User: Which surface of the target does this minibinder cover?

Reply: It covers a helical face and the neighbouring strand and loops of a polymerase nucleotidyl transferase domain-containing protein from Nostocales. All structures and outcomes here are computed, and none has been tested experimentally.

User: Here is the target: MKHPKLEEIMQELCNNLLETYQDQLIAVILFGSQARGDATPDSDFDVLVILKDLVQATKEIEKIGFFLSPLCLKYSVVISNLFYSLSRFEKEQIMLIQNIKKEGIYFYEQRTRVSSTKSSR

And the 70-residue starting binder: MTEQEKLVKAAVERAYNALVESNSLEALQKETLKEGKALQDAGVSPELIRDFFVATQIIHQEFVERKANQ

Computed backbone of the complex, before any changes:
């Protein structure tokens, strides 16, 4: 199953990421059990955040902490964010990234052809 | 260290131990939610609860990075 407020949670996450990163934000991709639809009540949200330029992931985690903890507590979920640069995402060969490319659901992708805000790609 | 800081440190350690003992990010994440709710229920300050979540996110990222480099 998927979290009953999945769309609401992901929209709020994306709005905060956009405020934080603006044109540096390339994509927000849900993966894992919520994306596959086999989540349990205790399942968290696995999210890959793709940024234009490479920054140290620990610094990005600290930066979003200002909005992330209240968001997680508001919905009683854990949102686990991984940070990759666009170039690393394109080149990375590990199984995790290959699975995200197959099963991941885009909740934000920097524009050249976005057709809707929620239901596609 | 304040009493609330001690509570946060212990909560981070329990979440980290859940990961190490199970080798499972799912276990880390389940323990993180349990501990985060407990800290909130105990009246721990929002800033320290933020620090708790930041710590567990860094643990999650570092675990993924170590697996990527194996």
């Amino acid at each position: 199953m998927k979290h009953p407020k999945l769309e609401e949670i992901m929209q709020e996450l994306c709005n905060n990421l956009l405020e934080t990163y603006q044109d540096q934000l390339i994509a927000v991709i849900l993966f894992g059990s919520q994306a596959r639809g086999d989540a349990t009540p205790d399942s968290d949200f696995d999210v890959l955040v793709i940024l234009k330029d490479l920054v140290q992931a620990t610094k990005e985690i600290e930066k979003i902490g200002f909005f992330l903890s209240p968001l997680c507590l508001k919905y009683s979920v854990v949102i686990s964010n991984l940070f990759y640069s666009l170039s690393r995402f394109e080149k990375e060969q590990i199984m995790l990234i290959q699975n995200i490319k197959k099963e991941g659901i885009y909740f934000y992708e920097q524009r050249t052809r976005v057709s809707s805000t929620k239901s596609s790609r | 260290m304040t009493e609330q800081e001690k509570l946060v440190k212990a909560a981070v350690e329990r979440a980290y131990n859940a990961l190490v003992e199970s080798n499972s990010l799912e276990a880390l994440q389940k323990e993180t939610l349990k501990e985060g709710k407990a800290l909130q229920d105990a009246g721990v300050s929002p800033e320290l609860i933020r620090d708790f979540f930041v710590a567990t996110q860094i643990i999650h990222q570092e675990f993924v990075e170590r697996k990527a480099n194996q």

What does K37V+Q40K do to the binder?

Reply: In the second helix, Lys37 rests against target Ser76 and Gln40 against target Leu73. Predicted binding is about unchanged, so the start remains the running best. Lys40 still meets target Leu73, while Val37 only grazes it, suggesting a tolerant edge.

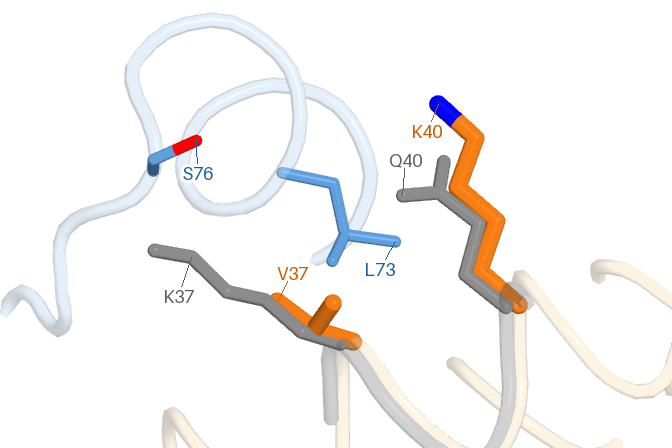
K37V+Q40K near target Leu73 and Ser76, with old side chains gray, new ones orange and target residues blue. Only one of the repeated predictions is pictured each time, with dashes for its possible hydrogen bonds; a bond that most other predictions lack is treated as absent in the text.

User: And Q57V+A68W?

Reply: In the third helix, Gln57 touches target Ile61 and Leu68 and hydrogen-bonds to the backbone of target Ile79 and Asn81. Ala68 skims target Arg88 and Ile94. The predicted effect is strongly negative, with no reliable placement of the binder. Valine cannot make those hydrogen bonds, though tryptophan's bulk may also matter.

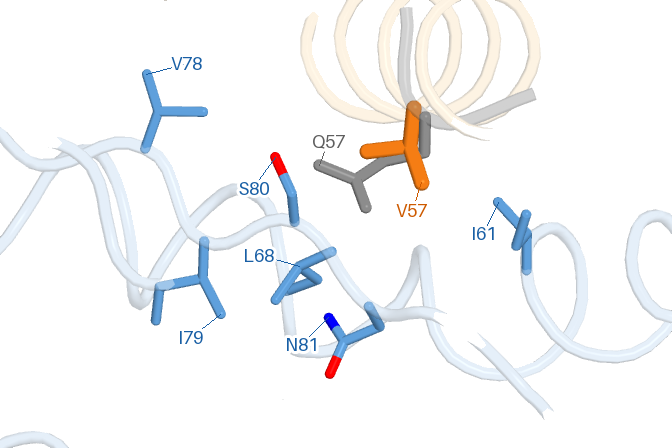
Q57V with target Ile61, Leu68, Ile79 and Asn81.

User: What about Q29T+Q57M?

Reply: Gln29, in the second helix, hydrogen-bonds to target Asp44, Asp46 and Ser80, while Gln57 holds the strand's backbone. The pair is predicted to bind far worse. Thr29 bonds only to target Asp44, and Met57 merely touches target Leu68. Lost hydrogen bonds at either site could be responsible.

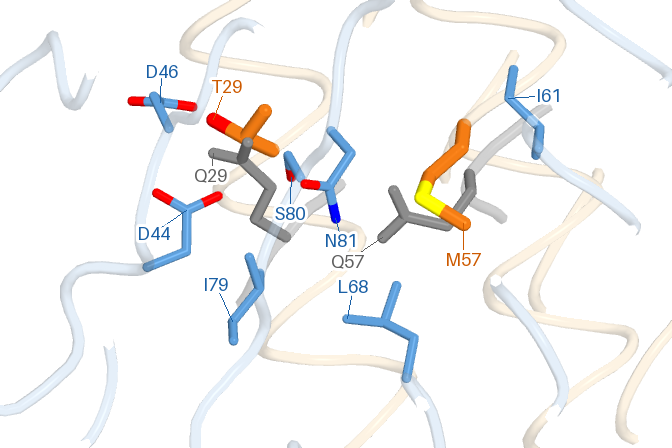
Q29T+Q57M with target Asp44, Asp46, Ile79, Ser80 and Asn81.

User: How does K37L+F53Y+Q57M+E65Q fare?

Reply: Besides Lys37 and Gln57, this replaces third-helix Phe53, which lies against target Ser69, Cys72 and Leu73, and Glu65, which forms a salt bridge with target Arg88. It comes out far behind in the prediction, without a dependable pose. Losing the Gln57 amide is again a suspect, but no swap is isolated.

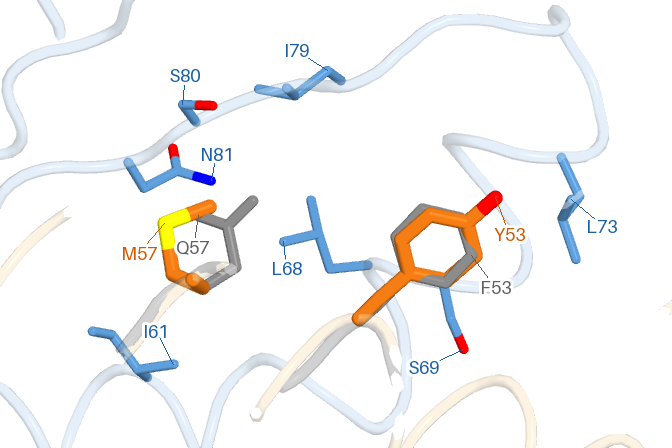
F53Y+Q57M laid onto the earlier design's pose, with target Ser69, Leu73, Ile79 and Asn81.

User: What happens with R50E+I58K?

Reply: Both are in the third helix, Arg50 against target Gly65 and Phe66, Ile58 against target Thr58 and Ile61. Predicted binding is improved, making this the running best. Both keep their neighbours, while Glu50 adds a hydrogen bond to the backbone of target Phe66 and Lys58 a salt bridge with target Glu62. Either polar link could explain the gain.

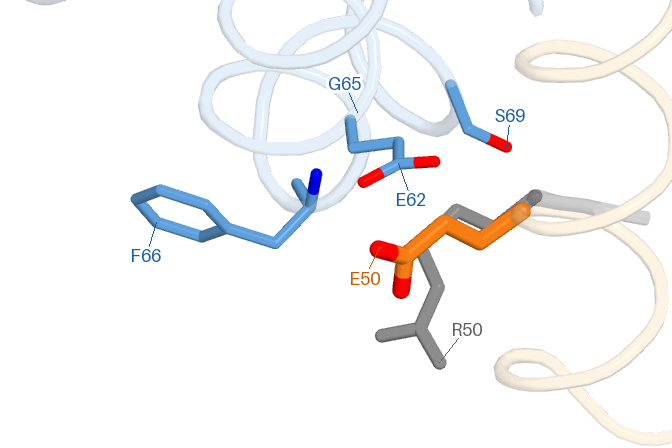
R50E with target Glu62, Gly65, Phe66 and Ser69.

User: From there, K30V+E50P+Q61E+E65L?

Reply: Lys30 pairs with target Asp42, Glu50 bonds to target Phe66, Gln61 touches target Ala57 and Ile61, and Glu65 pairs with target Arg88. The variant is much less likely to bind, by the model, and its placement is uncertain. Removing salt bridges probably hurts, and proline may distort the helix.

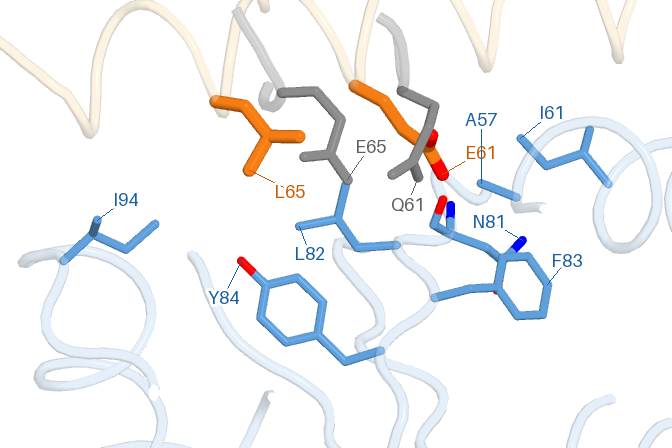
Q61E+E65L with target Ala57, Ile61, Tyr84 and Ile94.

User: And Q57T+E65D?

Reply: These shorten Gln57, which reaches the strand's backbone, and Glu65, the partner of target Arg88. Predicted binding is sharply reduced. Asp65 keeps the salt bridge, but Thr57 only touches target Ile61. Threonine is probably too short to reach the strand.

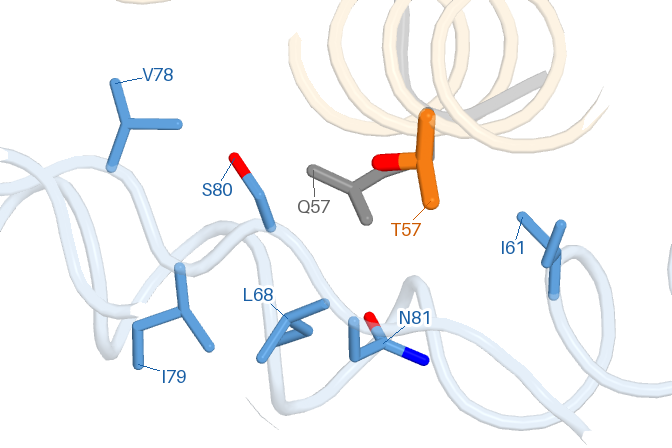
Q57T with target Ile61, Leu68, Ile79 and Asn81.

User: What does L33F+K37R do?

Reply: Leu33 lies along target Ser76, Val77 and Val78, and Lys37 hydrogen-bonds to that serine in the running best. The predicted effect is large and negative. Phe33 keeps the same neighbours, Arg37 loses the bond, and binder Phe53 leaves target Cys72. The larger side chains may push the helices out of position.

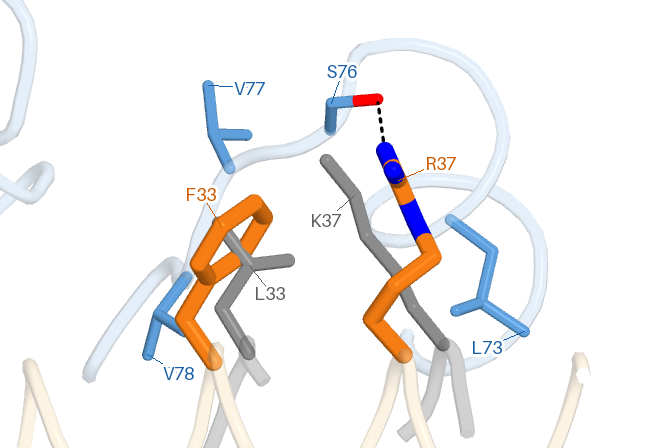
L33F+K37R with target Leu73, Ser76, Val77 and Val78.

User: How about R14K+Q29S+A68N?

Reply: Arg14, in the first helix, has no lasting target contact. Gln29 now touches target Asp44 and Val78 and bonds to target Ser80, while Ala68 meets target Ile94. This comes out ahead in the prediction and becomes the running best. Ser29 bonds to target Asp44 instead, Asn68 stays against target Ile94, and Lys14 remains away. A smaller residue may fit position 29 better, though the credit cannot be divided.

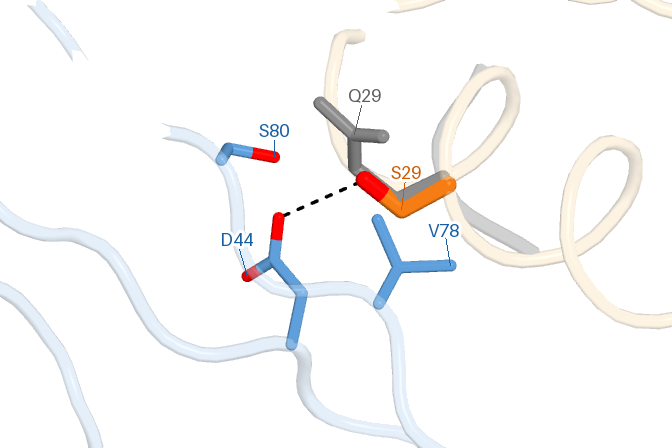
Q29S with target Asp44, Val78 and Ser80.

User: What follows from E50K+H60R+V64I?

Reply: Glu50 bonds to target Phe66. Further along that helix, His60 touches target Ser80 and Leu82, and Val64 shares that leucine. The variant is predicted to bind much worse. Lys50 loses the backbone bond, Arg60 leaves target Leu82 and pairs with target Asp44, and Ile64 keeps its contact. Binder Glu65 also loses its salt bridge, so the helix may have shifted.

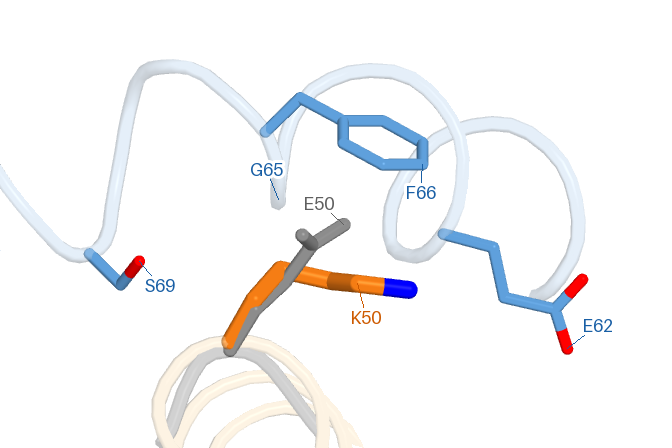
E50K with target Glu62, Gly65, Phe66 and Ser69.

User: And V54R+N68L?

Reply: Val54, in the third helix, rests against target Glu62, and Asn68 against target Ile94. Predicted binding is reduced. Arg54 gains a salt bridge and a backbone hydrogen bond with target Glu62, and Leu68 additionally reaches target Leu96. However, binder Glu50 loses its backbone bond, so arginine may crowd out a useful interaction.

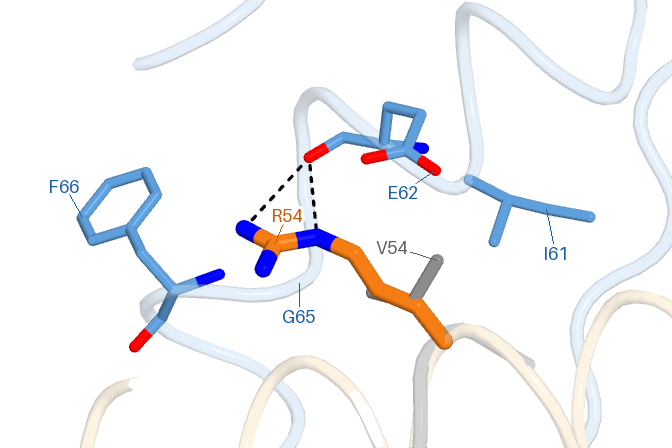
V54R with target Ile61, Glu62, Gly65 and Phe66.

User: What about V20I+S29A+L48Q+Q61H?

Reply: Val20 and Leu48 make no persistent target contact, Ser29 bonds to target Asp44, and Gln61 touches target Ala57 and Ile61. The predicted effect is positive, and this becomes the running best. Ala29 lies against target Asp44 and Val78 without a hydrogen bond, His61 retains only target Ile61, and Ile20 and Gln48 stay off the interface. The contacts do not explain the gain.

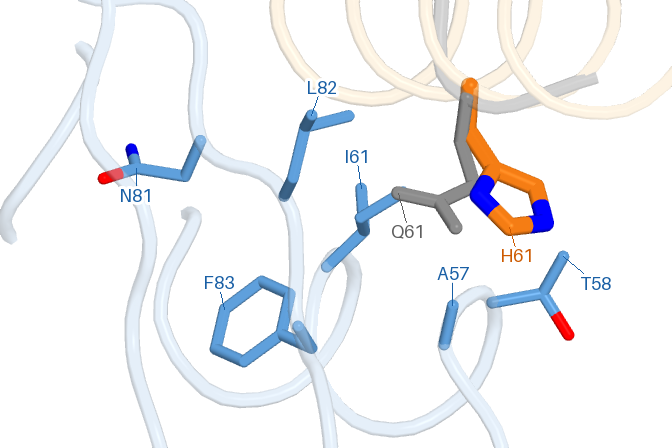
Q61H with target Ala57, Thr58, Ile61 and Leu82.

User: How does E50K+F53L compare?

Reply: Glu50 holds the backbone of target Phe66, and Phe53 covers target Ser69, Cys72 and Leu73. The pair is less likely to bind, by the model. Lys50 again lacks the hydrogen bond, and Leu53 touches only target Leu68 and Ser69. Leucine may be too small to cover the ring's patch.

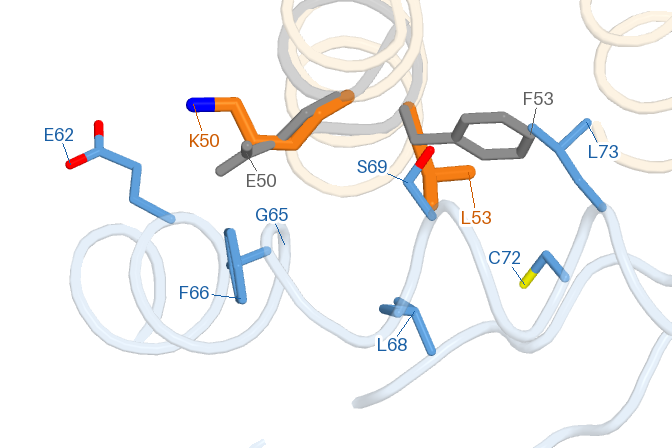
E50K+F53L with target Phe66, Leu68, Ser69, Cys72 and Leu73.

User: And F53Y+E65D?

Reply: Phe53 covers that same patch, and Glu65 pairs with target Arg88. This falls behind in the prediction. Tyr53 and Asp65 preserve those contacts, but binder Lys37 leaves target Ser76 and binder Ala29 leaves target Val78. The added hydroxyl or shorter acid may alter how the binder sits.

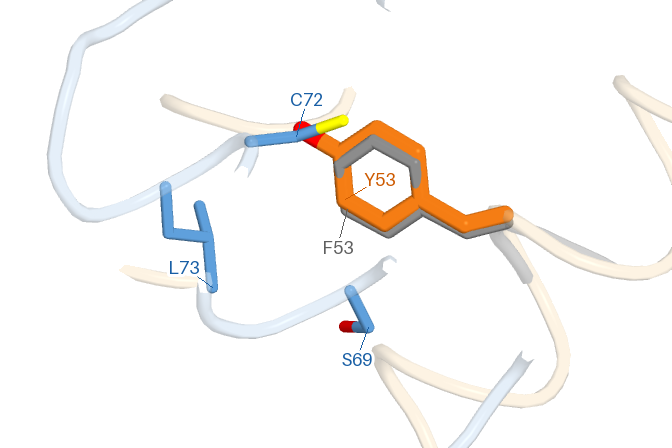
F53Y with target Ser69, Cys72 and Leu73.

User: What does E50R+H60L+H61R+E65D give?

Reply: Glu50 bonds to target Phe66, His60 touches target Ser80 and Leu82, His61 meets target Ile61, and Glu65 pairs with target Arg88. Predicted binding is greatly reduced, and no convincing complex emerges. Arginine cannot accept a hydrogen bond as glutamate does, but the other swaps could matter as much.

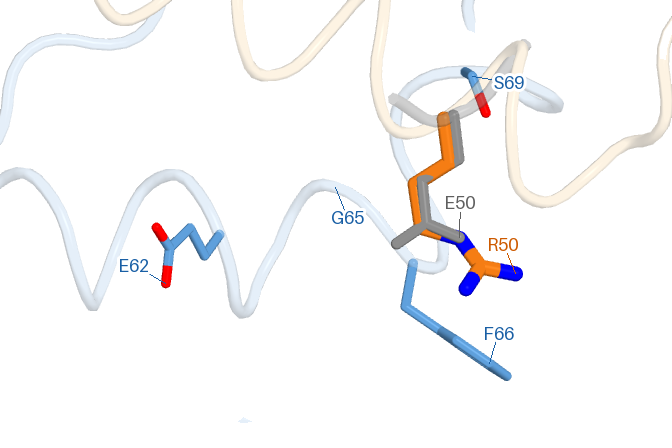
E50R with target Glu62, Gly65, Phe66 and Ser69.

User: How about G36L+E50S+H61V?

Reply: Gly36, in the second helix, brushes target Leu73, Glu50 bonds to target Phe66, and His61 touches target Ile61. The variant is predicted to bind worse. Leu36 settles against target Leu73, Ser50 bonds to the backbone of target Gly65 and Phe66, and Val61 keeps its neighbour. Yet binder Phe53 loses target Leu73 and binder Gln57 its bond to target Ile79, perhaps because the added leucine displaces the ring.

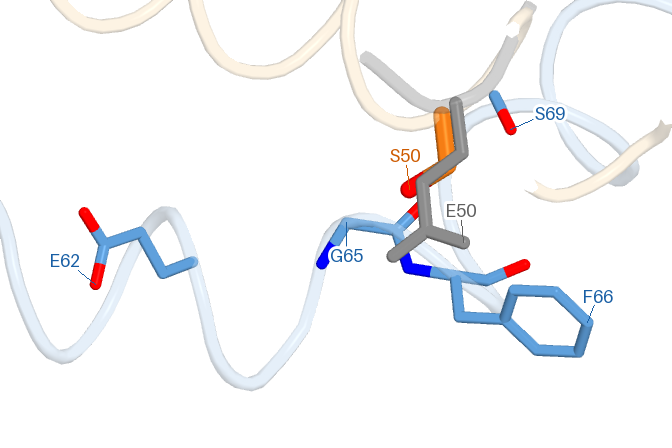
E50S with target Glu62, Gly65, Phe66 and Ser69.

User: And G36P+K37R+E50D?

Reply: Gly36 sits near target Leu73, Lys37 bonds to target Ser76, and Glu50 to target Phe66. The predicted effect is strongly negative, leaving no trustworthy pose. Proline in mid-helix is a likely cause, although the other swaps may contribute.

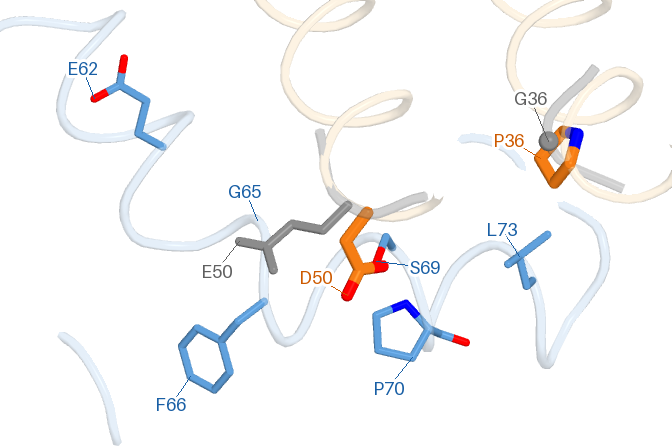
G36P+E50D laid onto the earlier design's pose, with target Gly65, Phe66, Pro70 and Leu73.

User: Which design is best overall?

Reply: The one carrying R14K+V20I+Q29A+L48Q+R50E+I58K+Q61H+A68N, which has a confidently modelled interface and is predicted to bind far better than the start.

Its sequence is: MTEQEKLVKAAVEKAYNALIESNSLEALAKETLKEGKALQDAGVSPEQIEDFFVATQKIHHEFVERKNNQ

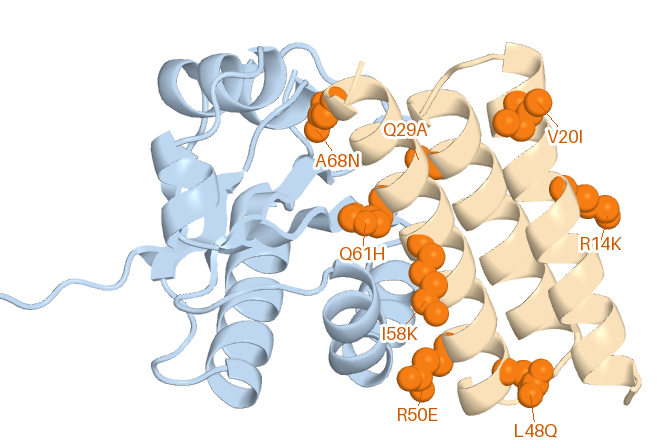
The whole final complex, with the target pale blue, the binder pale orange and side chains that differ from the start as orange spheres.

User: So what does this target want from a binder?

Reply: The predictions favor a third helix with Gln57, whose amide reaches the backbone of target Ile79 and Asn81, and Phe53 covering target Ser69, Cys72 and Leu73. Around them, they favor Glu50 accepting a hydrogen bond from target Phe66, Lys58 pairing with target Glu62, Glu65 pairing with target Arg88, and His60 and Val64 against target Leu82. On the second helix, they favor a small residue at 29, Lys30 beside target Asp42, and Leu33 along the loop at target Ser76.

They disfavor replacing Gln57, Phe53 or Glu50, adding bulk at binder positions 33, 36 or 54, and putting proline in these helices. Every round combines swaps, so each preference is an inference, but extra contacts do not appear to pay when they displace the existing backbone hydrogen bonds.